The target is an acyl CoA binding protein family member from Talaromyces marneffei.

Target sequence: MSLQERFEQATIDVKKLNKCDNSEKLEFYGLFKQAKGETFDPKSKPSAFAFEAKYKHQAWEKVSHLSVEEAQEQYIELFEKLKAKYGLSDE

Starting nanobody (both chains are numbered sequentially): QVQLQESGGGLVQPGGSLRLSCSASGSLNNISMLGWYRQALGKQRELVANINFLGETVYIDSVKGRFTISRDNAKNMVYLQMNSLKPEDTAVYFCNAAIFLLNGLGDYEAYWGQGTQVTVSS

Predicted starting complex, target first:
């Protein structure tokens, strides 16, 4: 399977993870945004009262230096690590 | 699904204190953000205070220095300590929880309690 195909499959299978904490969810979010080829805008910082938007912005910022391919690879790596550690639901 | 139940509201004189409590069904560790909102008669519901899964807090300016949000993960409880209460703090106070969805879009699901009345009156 190509990198793109493996990435797409991981984005489907991640919903089956038996465990995923808040930090890991944000890490997946940041990598997903970067892996889609969207451009991070550091000037679009949300207000302090928008906690969810603030943490999404920070999560993407952490990985905004990665290429699309690097972000896809890191997404897959995080998924495989959590799959190995916690397993997937059988659906 | 998270079920939230507030308690601790009541009638208090100006300058007094109240401690609101919110019990959550299930572990607080699964919740991304917890908060207190309030709605005064004839007004829209407004944020009062939030606490995230990292323990960071945010307050609206009108309550800074007077209100403190905290949580006890062992007891699955969220608190709002309200000191130096003023008549303008009179409102129904709602506990709120938000859980990030693992869908890559940054969506969250929000849960609300039924509210508890706080009345500050002489």
């Amino acid at each position: 399977m190509s990198l793109q195909e493996r990435f797409e499959q991981a984005t489907i299978d991640v919903k089956k993870l038996n465990k995923c904490d808040n930090s890991e969810k944000l890490e997946f979010y940041g990598l997903f945004k970067q892996a889609k080829g969207e451009t991070f805008d550091p000037k679009s910082k949300p207000s302090a009262f928008a906690f969810e938007a603030k943490y999404k912005h920070q999560a993407w910022e952490k990985v905004s230096h990665l290429s699309v391919e690097e972000a896809q690879e890191q997404y897959i790596e995080l998924f495989e690590k959590l799959k190995a550690k916690y397993g997937l639901s059988d659906e | 699904q998270v079920q939230l139940q507030e308690s601790g509201g009541g009638l208090v004189q100006p300058g007094g204190s109240l401690r609101l409590s919110c019990s959550a069904s299930g572990s607080l560790n699964n919740i991304s953000m917890l908060g207190w909102y309030r709605q005064a008669l004839g007004k829209q519901r407004e944020l009062v205070a939030n606490i995230n899964f990292l323990g960071e807090t945010v307050y609206i300016d009108s309550v800074k220095g007077r209100f403190t949000i905290s949580r006890d993960n062992a007891k699955n409880m969220v608190y709002l300590q309200m000191n130096s209460l003023k008549p303008e703090d009179t409102a129904v106070y709602f506990c709120n929880a938000a859980i990030f969805l693992l869908n890559g879009l940054g969506d969250y699901e929000a849960y609300w309690g039924q509210g508890t009345q706080v009345t500050v009156s002489s």

All structures and effects below are predictions from a structural model, plausible but never measured.

The first round mutates the binder's CDR3, with F to Y at position 100 and L to W at position 102. F100 lies against target K25 and L26, with a backbone hydrogen bond to K25, while L102 sits among target V14, C20, K25 and F28. The modeled complex suggests that the pair loosens binding relative to the starting design. No reliable pose emerges, so there are no new contacts to read. Both side chains grow, which makes crowding a possible cause.

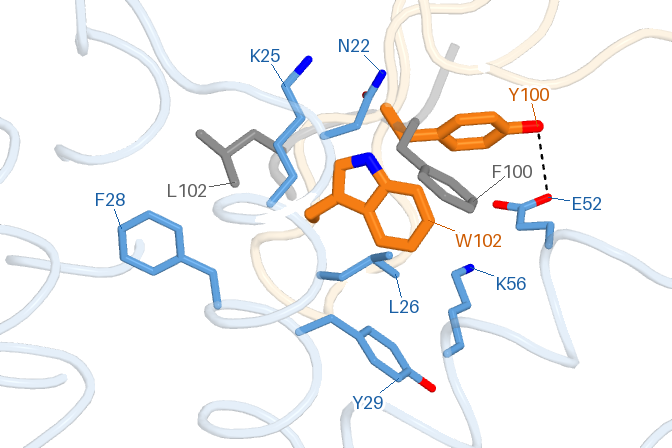
Binder mutations F100Y and L102W near target K25, L26 and F28, with old side chains in gray, new ones in orange and target residues in blue. Dashes in these pictures mark polar contacts in a single prediction; some don't hold up in repeat predictions, and the text doesn't count them.

Round 2 tries F to M at position 100 alone, replacing the ring that rests on target K25 and L26. Judged against the starting design, it confers improved predicted binding and is kept. M100 preserves those contacts and the backbone hydrogen bond, and also reaches target Y29 and K56. A flexible, unbranched side chain probably follows this surface better than a rigid ring.

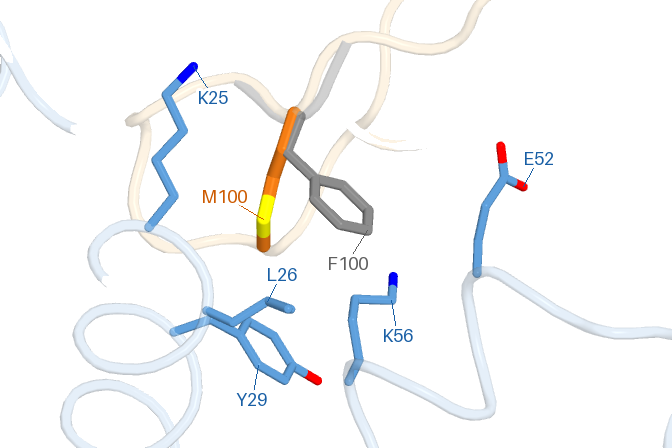
Binder mutation F100M with target K25, L26, Y29 and K56.

Round 3 combines A to K at position 98 with Y to F at position 108. A98 only grazes target E52, while Y108 leans on target E52 and K56. With these mutations, the binder is expected to bind more tightly, and both carry forward. K98 forms a salt bridge with target E52, and F108 keeps only its E52 contact. M100 lets go of target Y29 and K56. The charge pair is a plausible source of the gain, but neither mutation is tested alone.

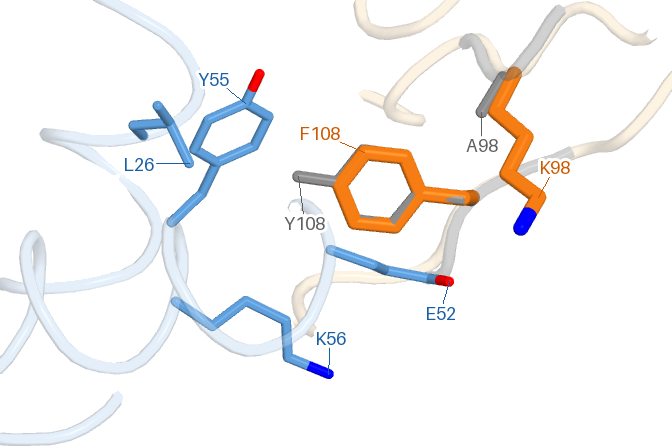
Binder mutations A98K and Y108F with target E52, Y55 and K56.

Next come F to L at position 53, in CDR2, and L to F at position 102. F53 covers target N22, L26 and Y55, and L102 nestles among target V14, L17, C20, K25 and F28. Versus the best design so far, the pair is predicted to bind worse. L53 retains just a faint contact with target N22, while F102 trades target L17 for K15. The lost packing at position 53 looks like the larger cost, though the ring at 102 could contribute.

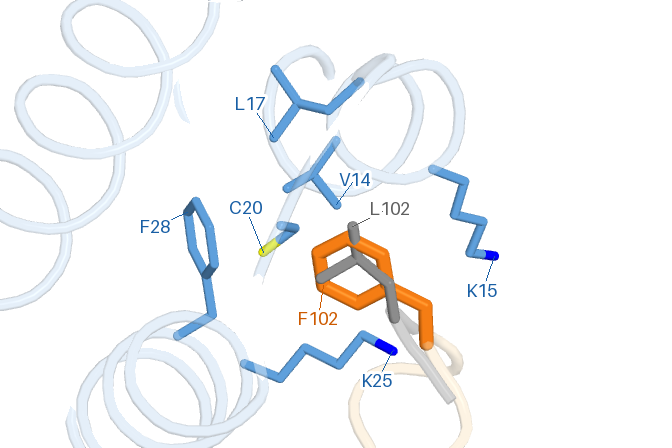
Binder mutation L102F with target V14, K15, L17, C20, K25 and F28.

Round 5 pairs E to Y at position 56 with L to W at position 102. Binder E56 makes a salt bridge with target K54, and L102 occupies the pocket around target V14 and F28. The modeled complex suggests that this loosens binding greatly. As in the earlier round with W102, the binder finds no dependable pose. Tryptophan may be too large for the pocket, but removing the salt bridge could hurt too.

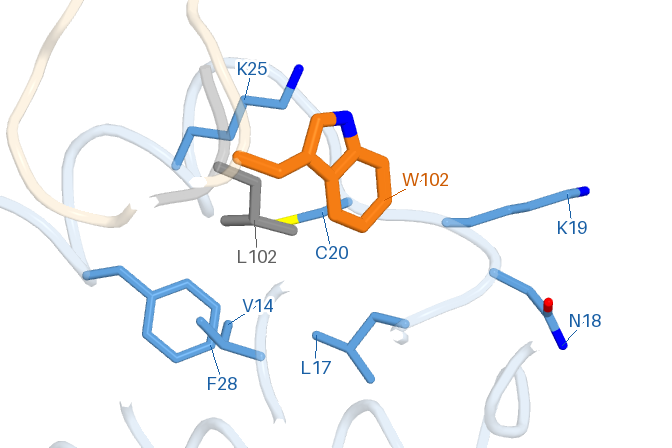
Binder mutation L102W with target V14, L17, C20, K25 and F28.

Round 6 makes S to G at position 32, F to T at position 53 and M to F at position 100. Binder S32 hydrogen bonds to target N22, F53 lies across target N22, L26 and Y55, and M100 meets target K25 and L26. Judged against the best design so far, the trio confers sharply diminished predicted binding. The placement is too uncertain to interpret. Losing a hydroxyl, shrinking an aromatic side chain and undoing round 2 could each play a part.

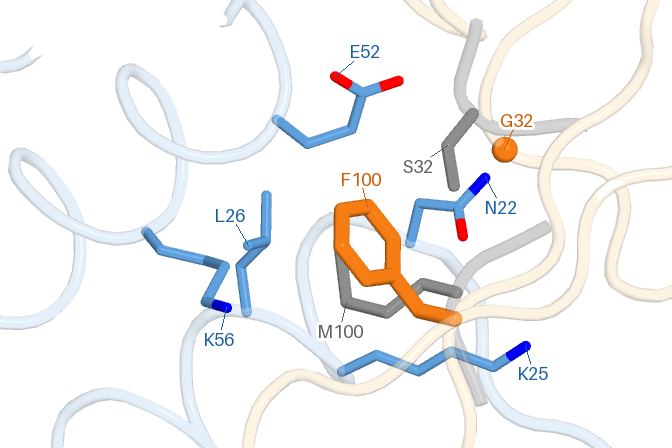
Binder mutations S32G and M100F with target N22, K25 and L26.

Round 7 is L to P at position 105, where the leucine touches target F32. With proline, the binder is expected to bind more tightly, so P105 stays. The contact with target F32 gives way to a backbone hydrogen bond to target K56. Proline restricts backbone motion, and it may hold CDR3 in a shape that suits the target.

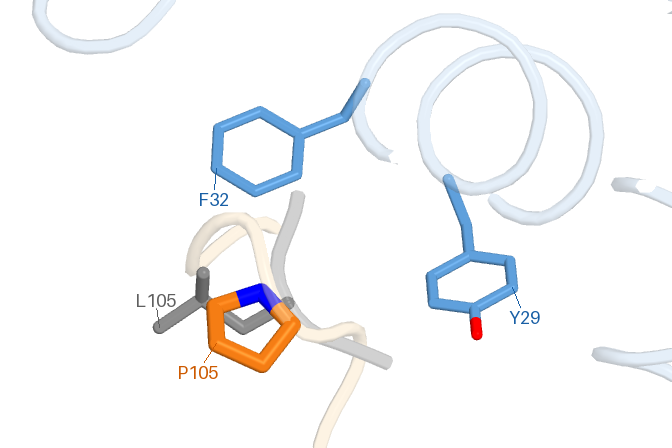
Binder mutation L105P with target Y29 and F32.

Round 8 brings N to S at position 29 and G to L at position 106. Binder N29 brushes target N22, and G106 makes a backbone hydrogen bond to target K56. Versus the best design so far, this version is predicted to bind about equally well, and it is not kept. S29 makes no lasting contact. L106 preserves the hydrogen bond and adds packing against target K25, Y29 and K56, and M100 gains target N22. Meanwhile, binder S32 loses its hydrogen bond to target N22, and M33 and K98 stop packing against target E52, so gains and losses may cancel.

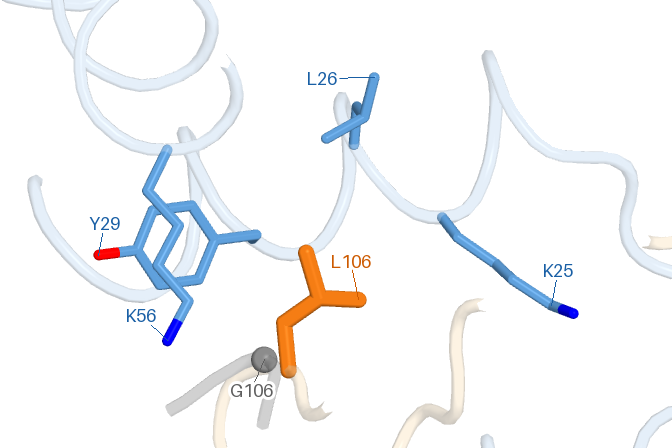
Binder mutation G106L with target K25, L26, Y29 and K56.

Round 9 tries G to R at position 106, again replacing the glycine whose backbone bonds to target K56. The modeled complex suggests that arginine loosens binding. R106 holds no consistent contact, and the interface shifts. Binder E56 and N103 find new partners, but L47 loses target F49, L102 loses target C20 and S32 loses its bond to target N22. A positive side chain is probably unwelcome between target K25 and K56.

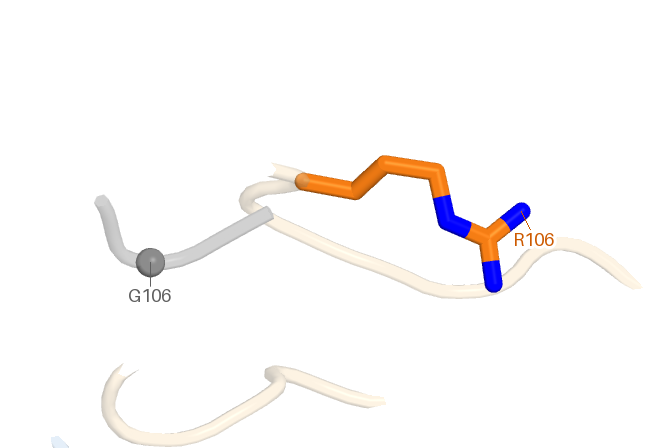
Binder mutation G106R, with the old binder overlaid on the new pose and no target residue near enough to draw.

Round 10 combines F to L at position 53 with N to R at position 103. In the current model F53 rests on target N22, S23 and L26, while N103 skims target K15. Judged against the best design so far, the pair confers much diminished predicted binding. No trustworthy pose results. Losing the ring at 53 is again a suspect, as is placing arginine near a target lysine.

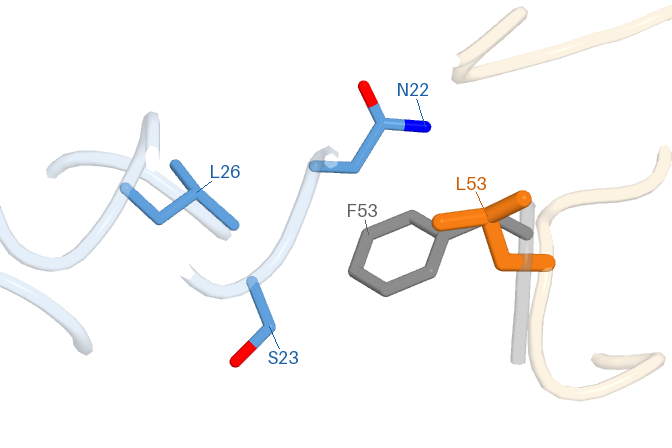
Binder mutation F53L with target N22, S23 and L26.

Round 11 makes L to R at position 54 and G to L at position 106. L54 has no regular partner on the target, and G106 has its backbone bond to target K56. With both mutations, the binder is expected to bind more tightly, and they are adopted. L106 again keeps that bond and lies against target K25, Y29 and K56, probably using the ring and the lysines' carbon chains as a greasy surface. Binder L47 gains target F51 and M100 gains target N22, while S32, M33 and N52 each give up a contact. R54 lands near the like charge of target K62, so the contacts do not explain why this pairing does better than round 8.

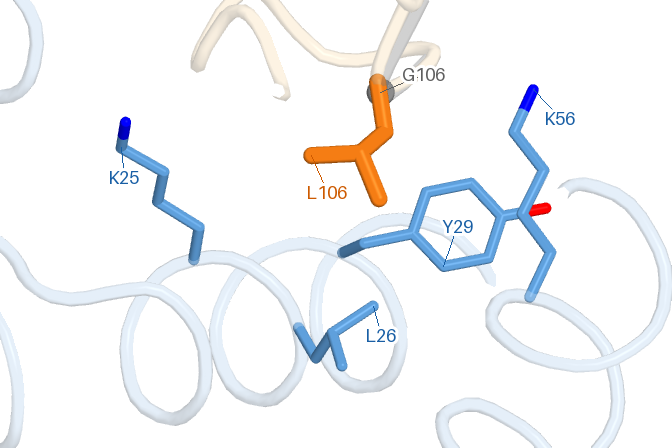
Binder mutation G106L with target K25, L26, Y29 and K56.

Round 12 changes L to V at position 28, N to D at position 52 and G to D at position 55. Of these binder residues, only N52 meets the target, lightly, at Y55. Versus the best design so far, the trio is predicted to bind better, and all three are retained. D52 presses against target Y55 and hydrogen bonds to it, while V28 and D55 make no persistent contact. P105 now rests on target Y29 and F32, although binder N29 and S32 lose backbone hydrogen bonds and M100 loses its packing with target K25. A carboxylate is a good acceptor for a tyrosine hydroxyl, so D52 may help, but its share is not isolated.

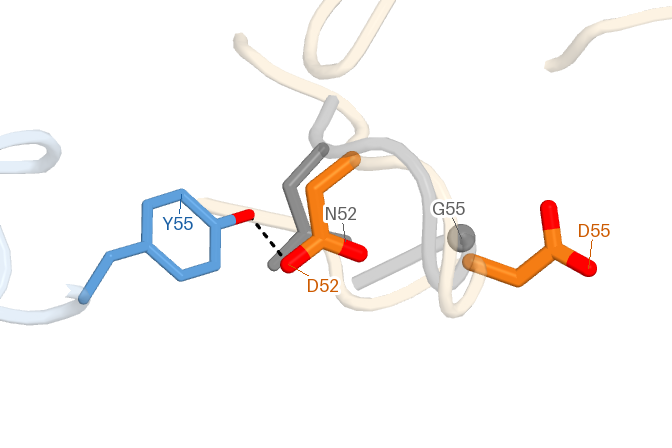
Binder mutations N52D and G55D with target Y55.

Round 13 tests V to I at position 58 and I to T at position 99. V58 sits against target F49 and F51, and I99 does not engage the target. The modeled complex suggests that binding hardly changes, and the pair is left behind. I58 additionally reaches target A48, L106 regains target K25, and T99 stays out of contact. The aromatic patch seems to accept a slightly larger aliphatic residue without rewarding it.

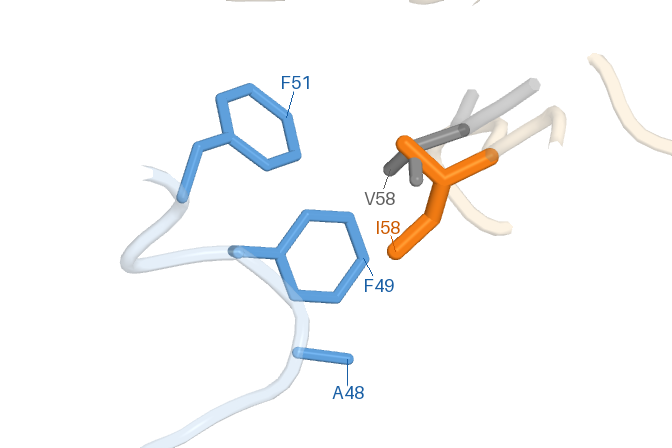
Binder mutation V58I with target A48, F49 and F51.

Round 14 makes F to Q at position 53, V to Y at position 58 and L to Y at position 106. F53 spans target N22, L26 and Y55, V58 touches target F49 and F51, and L106 contacts target Y29 and K56. Judged against the best design so far, these confer greatly diminished predicted binding. Q53 hydrogen bonds to target N22 but abandons L26 and Y55, and Y58 keeps the valine's partners. Y106 retains the backbone bond, meets target F28, Y29 and F32, and hydrogen bonds to target Y75. Binder M33 and K98 re-engage target E52, but L47, M100 and P105 each lose a contact. The new polar bonds probably cannot repay the lost packing.

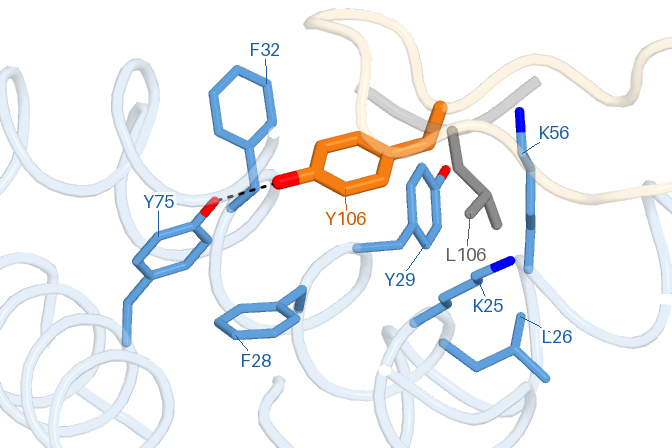
Binder mutation L106Y with target F28, Y29, F32, K56 and Y75.

Round 15 is M to L at position 100. The methionine touches target N22 and L26 and bonds through its backbone to target K25. With leucine, the binder is expected to bind far less tightly. L100 keeps all of those contacts, and F53 and L106 even add target S23 and K25, respectively. However, P105 comes away from target Y29 and F32. The branched side chain may nudge CDR3 out of position, which would fit methionine's earlier advantage over a rigid ring.

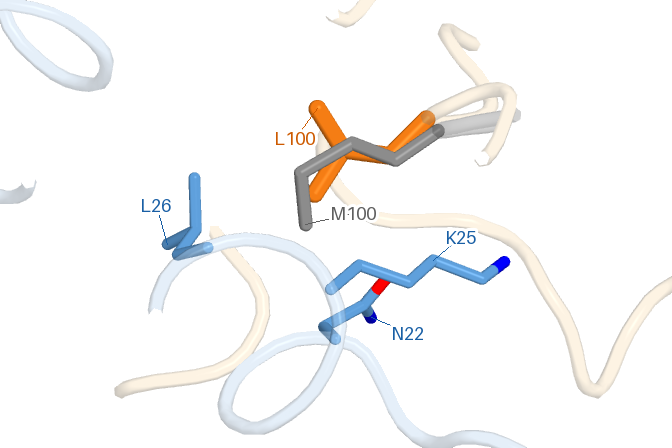
Binder mutation M100L with target N22, K25 and L26.

Round 16 moves to CDR1, with N to R at position 30 and S to V at position 32. N30 has glancing contacts with target N22 and K25, as does S32 with target N22 and Y55. Versus the best design so far, the pair is predicted to bind worse. V32 sits more firmly on its partners and M100 regains packing with target K25, but R30 comes close to that same lysine. P105 again loses target Y29 and F32. Charge repulsion and the shift in CDR3 are both plausible costs.

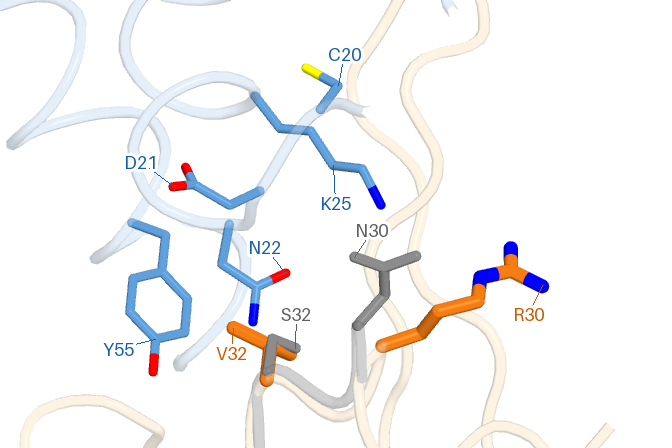
Binder mutations N30R and S32V with target N22, K25 and Y55.

Round 17 pairs S to R at position 32 with N to K at position 50. S32 is at the fringe of target N22 and Y55, and N50 lies against target F51. The modeled complex suggests that these loosen binding. R32 only grazes target N22, while K50 keeps target F51 and hydrogen bonds to the backbone of target F49. K98 recovers its salt bridge and L106 adds contacts, but binder I31 loses its backbone bond to target N22 and M33 loses target F51. The long, charged side chains may disturb their neighbors' fit.

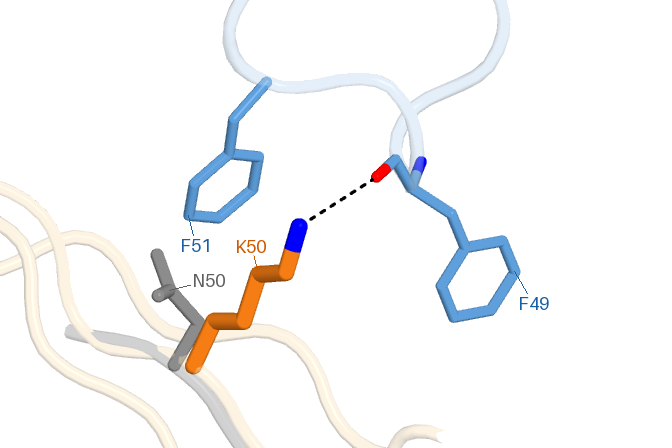
Binder mutation N50K with target F49 and F51.

Round 18 makes Y to F at position 59 and L to Y at position 106. Y59 brushes target F49, and L106 lies against target Y29 and K56. Judged against the best design so far, the pair confers diminished predicted binding. F59 makes the same faint contact, while Y106 again reaches target F28, Y29, F32 and Y75. Binder S32, M100 and L102 gain contacts, but P105 loses target Y29 and F32. The tyrosine may be competing with the proline for that surface.

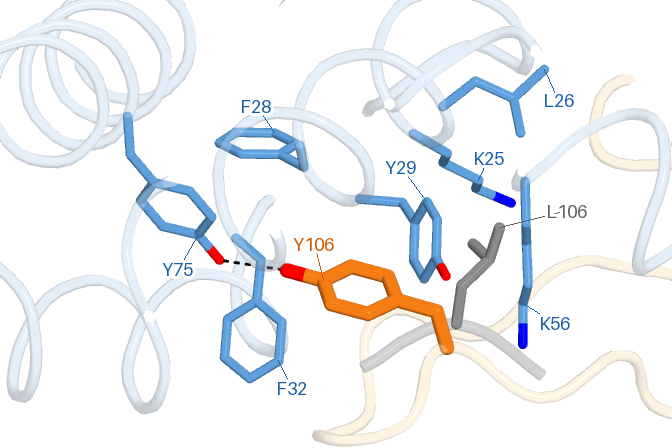
Binder mutation L106Y with target F28, Y29, F32, K56 and Y75.

The best design overall comes from round 12. It carries L28V, N52D, L54R, G55D, A98K, F100M, L105P, G106L and Y108F, has a confidently modeled interface, and is predicted to bind far better than the start.

Final sequence: QVQLQESGGGLVQPGGSLRLSCSASGSVNNISMLGWYRQALGKQRELVANIDFRDETVYIDSVKGRFTISRDNAKNMVYLQMNSLKPEDTAVYFCNAKIMLLNGPLDFEAYWGQGTQVTVSS

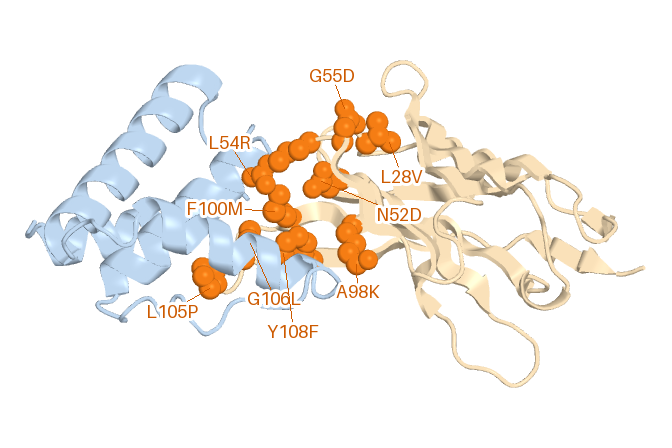
The whole final complex, with the target in pale blue, the binder in pale orange and the side chains that differ from the start as orange spheres.

For this target, the predictions favor a closely fitted, mostly nonpolar CDR3. That means flexible methionine at 100 against target N22 and L26, leucine at 102 among target V14, K25 and F28, proline at 105 on target Y29 and F32, and leucine at 106 beside target Y29 and K56. Backbone hydrogen bonds from binder positions 31, 100 and 106 to target N22, K25 and K56 hold this arrangement, and F108 lies against target E52 and Y55. Lysine at 98 can pair with target E52, though that salt bridge is not a steady feature of the final model.

Outside CDR3, the predictions favor phenylalanine at 53 across target N22, L26 and Y55, and a hydrogen bond acceptor such as aspartate at 52 for target Y55. Binder M33, L47, N50 and a valine or isoleucine at 58 cover the aromatic patch of target F49 and F51.

The clearest things to avoid are leucine or phenylalanine at 100 and arginine at 106. Designs with smaller residues at 53, aromatics at 102 or 106, or arginine near target K15 or K25 also fare worse in the predictions, although those changes always come with other mutations. Extra contacts alone are a poor guide, especially when they come at the cost of P105's packing against target Y29 and F32.